A minibinder against a DNA alkylation repair protein

A tryptophan, with a broad ring for side chains to lie against, is the most distinctive residue in a site otherwise rich in lysine and arginine. It belongs to our target, a DNA alkylation repair protein from a Pyrinomonadaceae bacterium. Nothing here has been assayed; the structures and all effects on binding are a model's predictions.

The target sequence: MLSYLRPLKTDLESLACPVNAGKMKSYMRGQFEYYGLKTPIRRSALKEFVAEYGKPAYSDIEKIVFDLFSRNEREFHYCAIDLCGMTEREWNEDSLSLFERMATTKSWWDTVDSVNSVCIRPFFIKFPELMSAETLRWANSDNIWLQRLSLIFQLRYKDKTNKRVLKRNIGLLKESDEFFVQKAIGWILRDLGHSDPEWVKSFVEKTKLQALSRREALKHIG

The starting binder, a helical protein of 86 residues: VTQEEVQRKLDELIALAERLSARDADTAERVRSYMHDAFKVLFFGADEQERKDTLQDGKREPDADIRELAEYQKEVILLSEKYDRQ

Each design is compared with the working design, meaning the best so far. Initially that is the starting binder, which the model cannot place on the target with confidence.

We begin with K40G in binder helix 2, where the lysine has no contacts we can trust. The predicted outcome is a loss of affinity. The placement stays uncertain, and although glycine may destabilize the helix, that is only an inference. K40 stays.

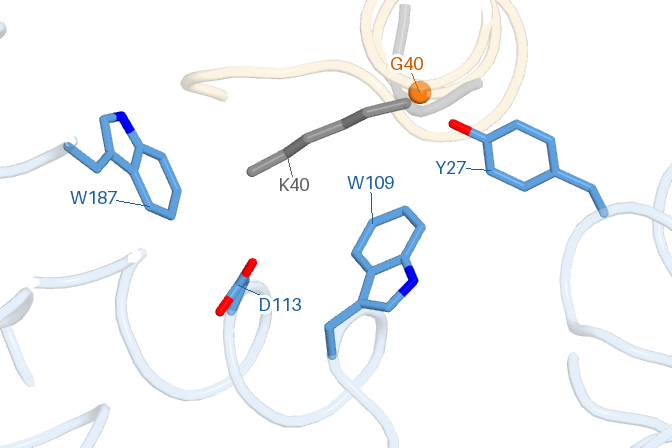
K40G with target Y27, W109, D113 and W187, showing the old side chain in gray, the new one in orange and target residues in blue. Here and below, any dashes link polar atoms that lie close in one sampled model; the text follows the consensus of the predictions, so the two can differ.

H36I replaces a histidine one turn earlier, also without known partners. As a result of this swap, affinity is expected to fall. Isoleucine gives up the ring and its capacity for hydrogen bonds, but with no dependable pose I cannot say whether either matters.

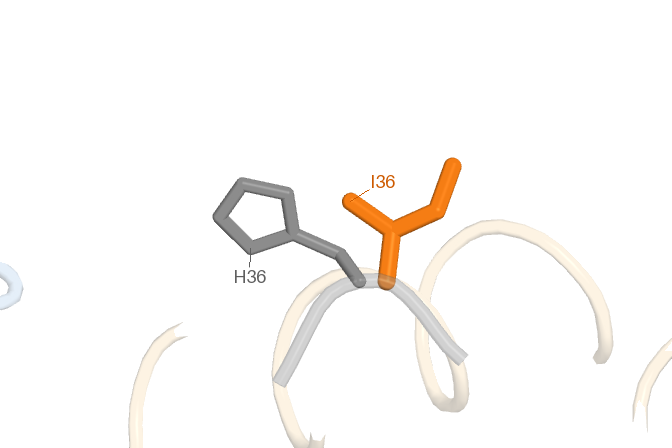
H36I, with the old binder laid onto the new pose and no target residue close enough to draw.

E29D shortens an acidic side chain in helix 2 whose contacts are likewise undefined. Adding it should make binding no different. The aspartate grazes target F179, Q182 and L212, apparently too lightly to help, and the swap is not kept.

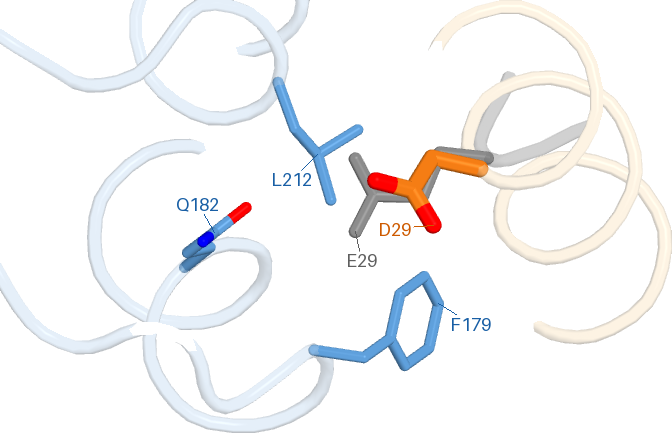
E29D with target F179, Q182 and L212.

K40M returns to the unplaced lysine, keeping a long side chain but removing its charge. Per the model, this probably lowers affinity. No reliable pose emerges, though length alone seems a poor substitute for lysine.

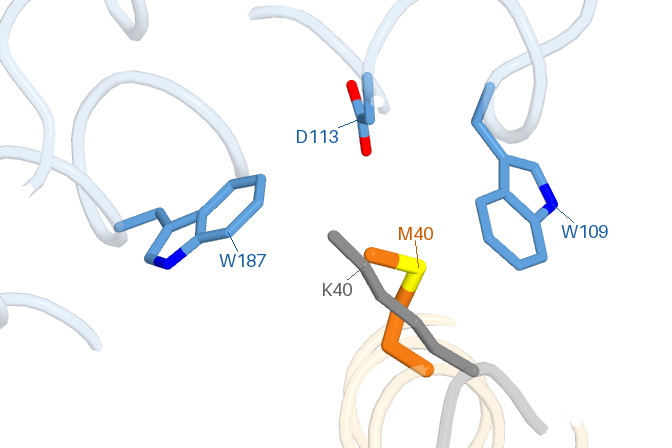
K40M with target W109, D113 and W187.

K40A trims the same lysine to a methyl group. In the prediction, this looks like neither a better nor a worse binder than the working design, and it is set aside. Its placement is still uncertain, but the tie suggests that the charge is dispensable at this stage.

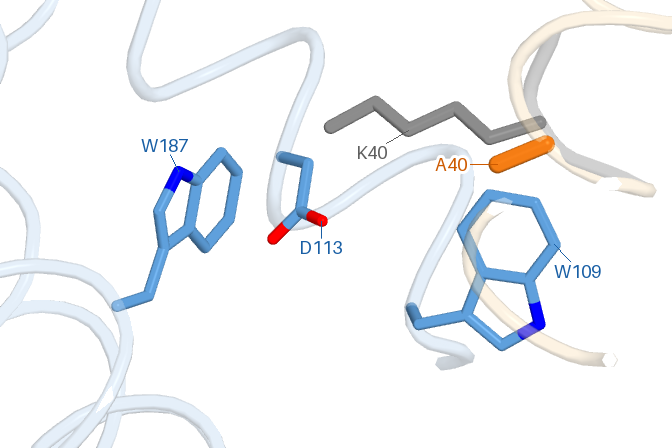
K40A with target W109, D113 and W187.

K40I puts a branched hydrophobic residue there instead. Judged against the working design, its computed hold on the target is looser, again without a settled pose. Glycine and isoleucine suit helices less well than alanine does, but methionine suits them and also loses, so helix preference cannot explain the whole series.

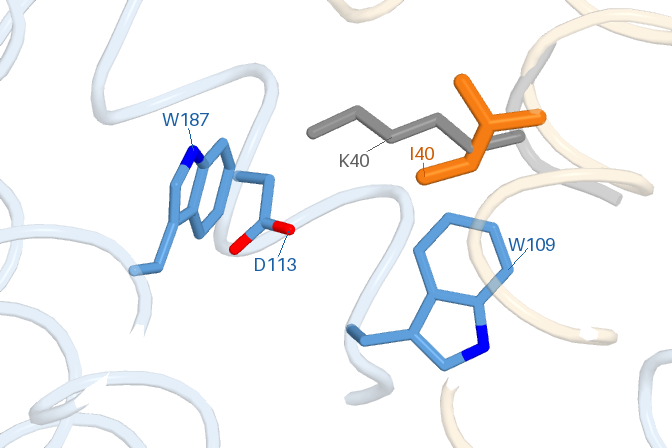
K40I with target W109, D113 and W187.

D47L changes an aspartate with no established partners in the loop between binder helices 2 and 3. The prediction is a loss of affinity. There are no trustworthy contacts to explain it; perhaps the loop prefers a small polar residue.

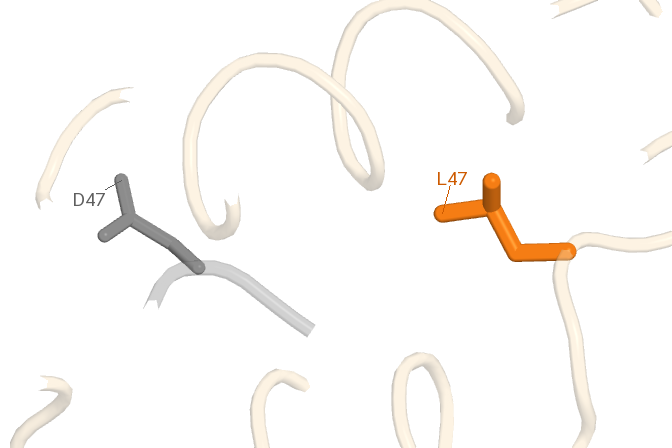
D47L, with the old binder laid onto the new pose and no target residue near enough to show.

K52F exchanges a helix 3 lysine, its contacts also unknown, for an aromatic ring. With this swap, modelled affinity is lost. The binder still has no definite placement, so the cause is unclear, and the starting sequence remains the working design.

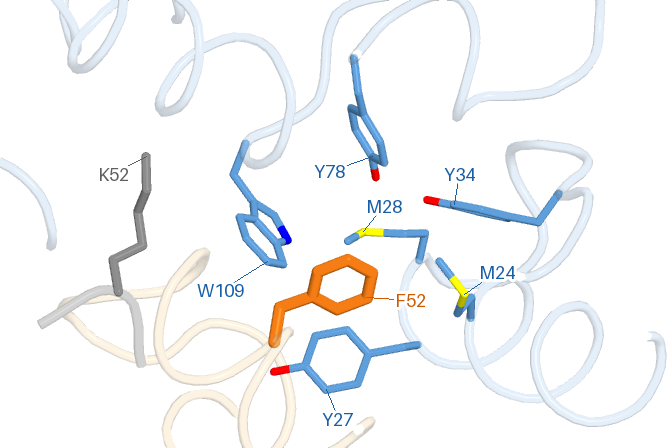
K52F, with the old binder laid onto the new pose, beside target M24, Y27, M28, Y34, Y78 and W109.

I14E puts an acid in helix 1, replacing an isoleucine with no assignable contacts. Adding it should make binding tighter. The model now settles on a pose, although E14 makes no consistent contact with the target. Extra negative charge may suit this basic site, but no particular pairing accounts for the gain. I14E becomes the working design.

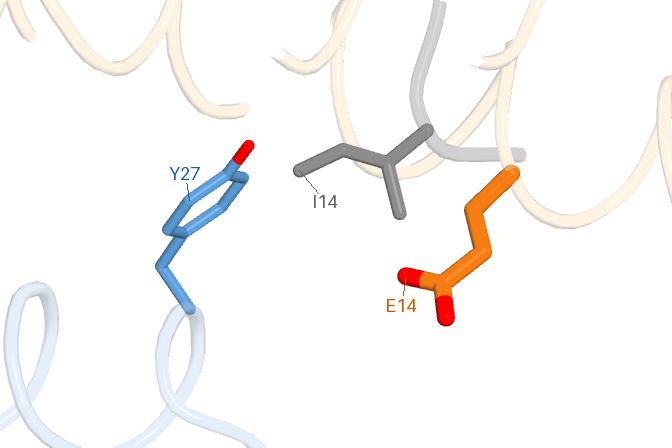
I14E with target Y27.

L42I alters a helix 2 leucine that, in this pose, just brushes target K38. According to the model, it probably does not alter affinity. Isoleucine brushes the same lysine, and so glancing a contact is unlikely to distinguish the two shapes. L42 stays.

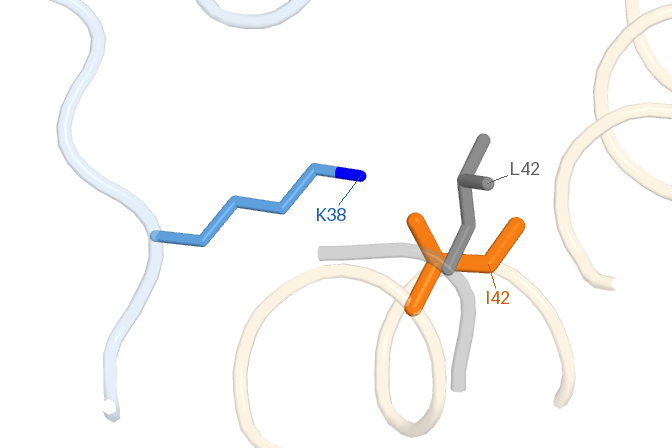
L42I with target K38.

K52W replaces the helix 3 lysine, which now lightly touches target R43, S117 and V118. This design is predicted to be a worse binder than the working design. The pose becomes uncertain again. Both aromatic swaps here have lost ground, suggesting that the position favors lysine's flexibility or charge over a bulky ring.

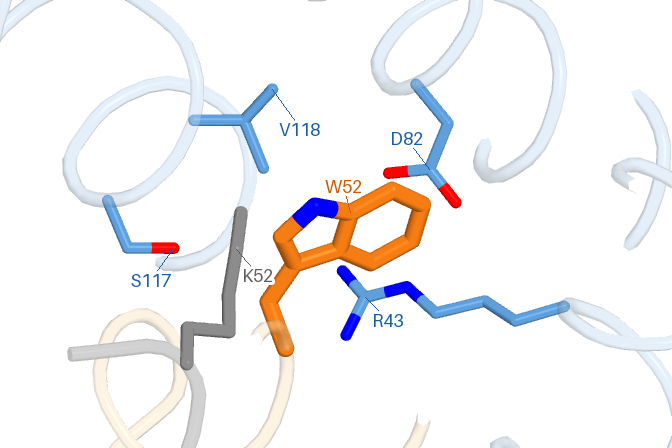
K52W with target R43, D82, S117 and V118.

R51E reverses the charge of the neighboring arginine, which has no persistent target contact. Its modelled hold is neither firmer nor looser than the working design's. The glutamate finds no partner either. Elsewhere, binder R32 now lies against target F179 but also approaches the positive charge of target R29, and those effects may cancel. The swap is dropped.

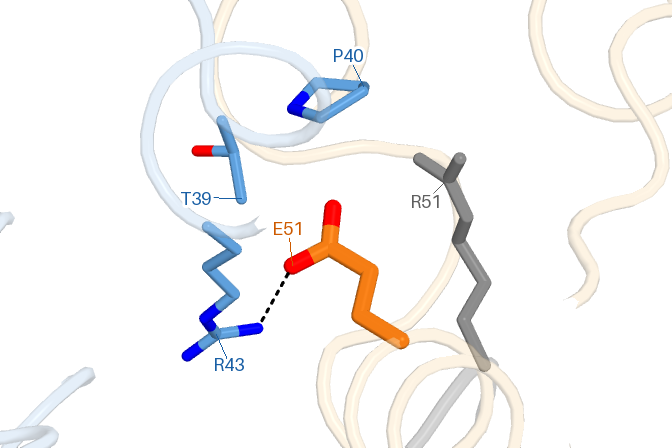
R51E with target T39, P40 and R43.

Q73M makes a helix 4 position hydrophobic, where the glutamine has no regular contact with the target. The predicted outcome is a large gain of affinity. Methionine has no such contact either, but the pose shifts. In binder helix 1, Q3 and Q7 come to rest on target V19, and L10 on target K23. Binder K40 escapes a close approach to the like-charged target R148, while binder F44 gives up its packing against target Y78.

The effect therefore seems indirect. Methionine may change how the binder's helices fit together, favoring a pose that engages helix 1 and eases a repulsion. The working design is now I14E+Q73M.

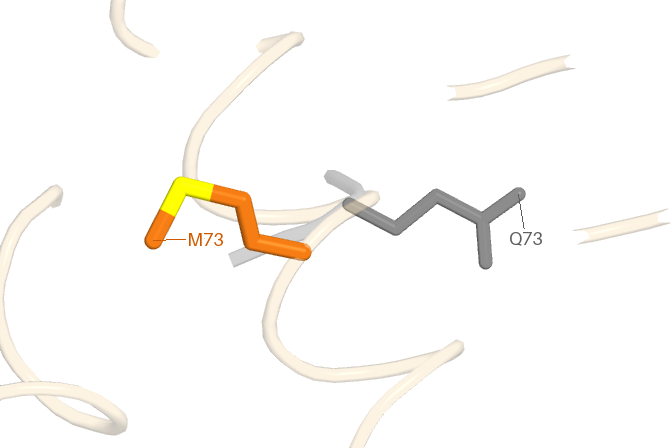
Q73M, with no target residue close enough to draw.

S33T adds a methyl group to a helix 2 serine that sits against target F179 and hydrogen bonds to target K183 and E216. As a result, predicted affinity is neither gained nor lost. Threonine trades those contacts for packing against target K183, L212 and E216. Binder D57 gains a hydrogen bond to target H220, while binder D26 loses its salt bridge to target R215. The exchanges seem to balance, and S33 stays.

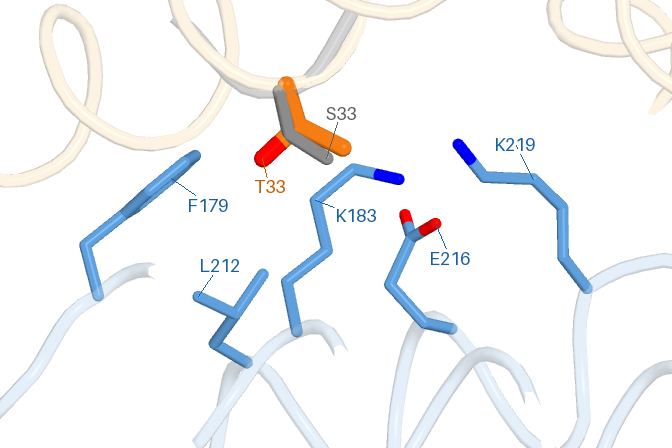
S33T with target F179, K183, L212, E216 and K219.

L10H replaces the helix 1 leucine lying against target K23. This should leave binding unchanged. Histidine rests on the same lysine, so the contact probably needs some bulk more than it needs leucine itself. L10 is retained.

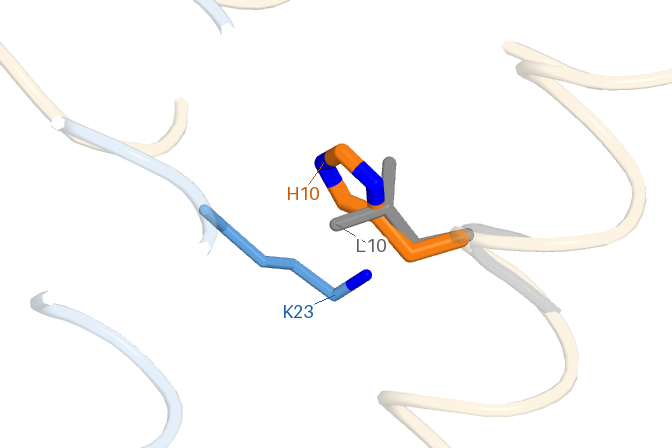
L10H with target K23.

T54V turns a hydroxyl into a methyl at a helix 3 position with no lasting target contact. Per the model, affinity is probably unaltered. Valine also stays out of the interface. Binder F44 picks up packing against target Y27, and binder R60 against target H220 and I221, but these bring no evident benefit and the swap is not kept.

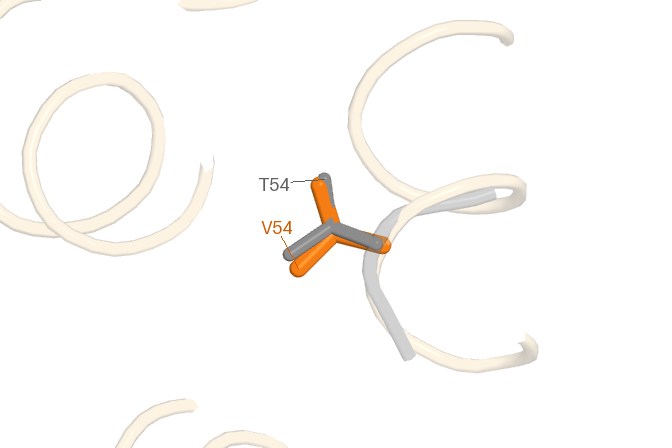
T54V, with no target residue near enough to show.

D11N neutralizes a helix 1 aspartate that forms a salt bridge with target K23. In the model, it looks like neither a better nor a worse binder than the working design. Asparagine holds the lysine through a hydrogen bond, while binder D57 exchanges a salt bridge to target K219 for a hydrogen bond to target H220. Binder E14, which pairs with target K23 in the working design, may make a second charge unnecessary. D11 stays.

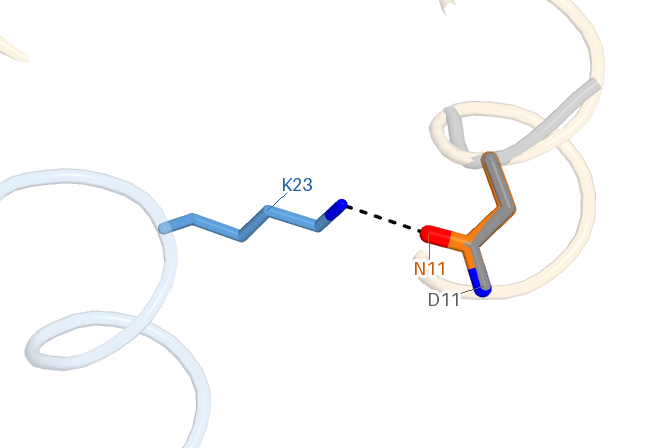
D11N with target K23.

The best design overall is I14E+Q73M, which has a confidently modelled interface and is predicted to bind far better than the start.

Its sequence: VTQEEVQRKLDELEALAERLSARDADTAERVRSYMHDAFKVLFFGADEQERKDTLQDGKREPDADIRELAEYMKEVILLSEKYDRQ

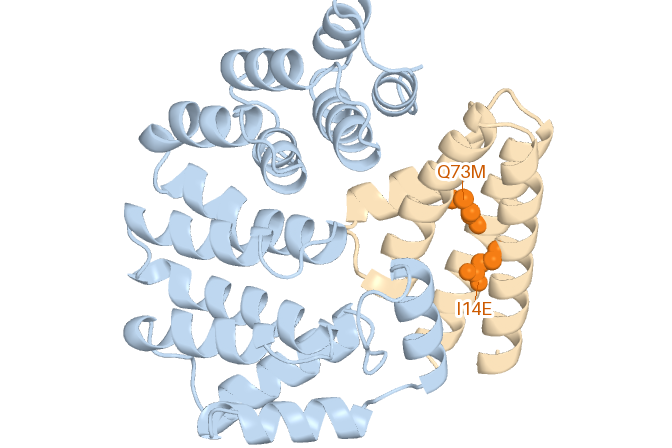
The whole final complex, with the target pale blue, the binder pale orange and the side chains changed by I14E+Q73M as orange spheres.

What the predictions favor is an aromatic center flanked by acids. On binder helix 2, H36 lies against target W109 and K183, and F39 against target Y27. Binder F43 covers target N20, K23, M24 and K38, and binder F44 meets target M24, M28, Y34 and W109. Binder K40 rests on target W109 and pairs with target D113, while a small residue, serine or threonine, fits at binder position 33.

Around this center, binder acids answer the target's bases: D11 and E14 pair with target K23, D26 and E29 with target R215, D37 with target K183, D53 with target R190, D57 with target K219, and D84 with target K38. Most of these, like the phenylalanines, were never swapped, so their importance is read from the modelled structure alone. Helix 1 has some latitude, accepting histidine at 10 or asparagine at 11.

The predictions most clearly favor glutamate at binder position 14 and, alongside it, methionine at 73, although neither made a steady target contact when introduced. They disfavor aromatic rings at 52 and, in the uncertainly placed starting binder, isoleucine at 36, leucine at 47, and glycine, methionine or isoleucine at 40.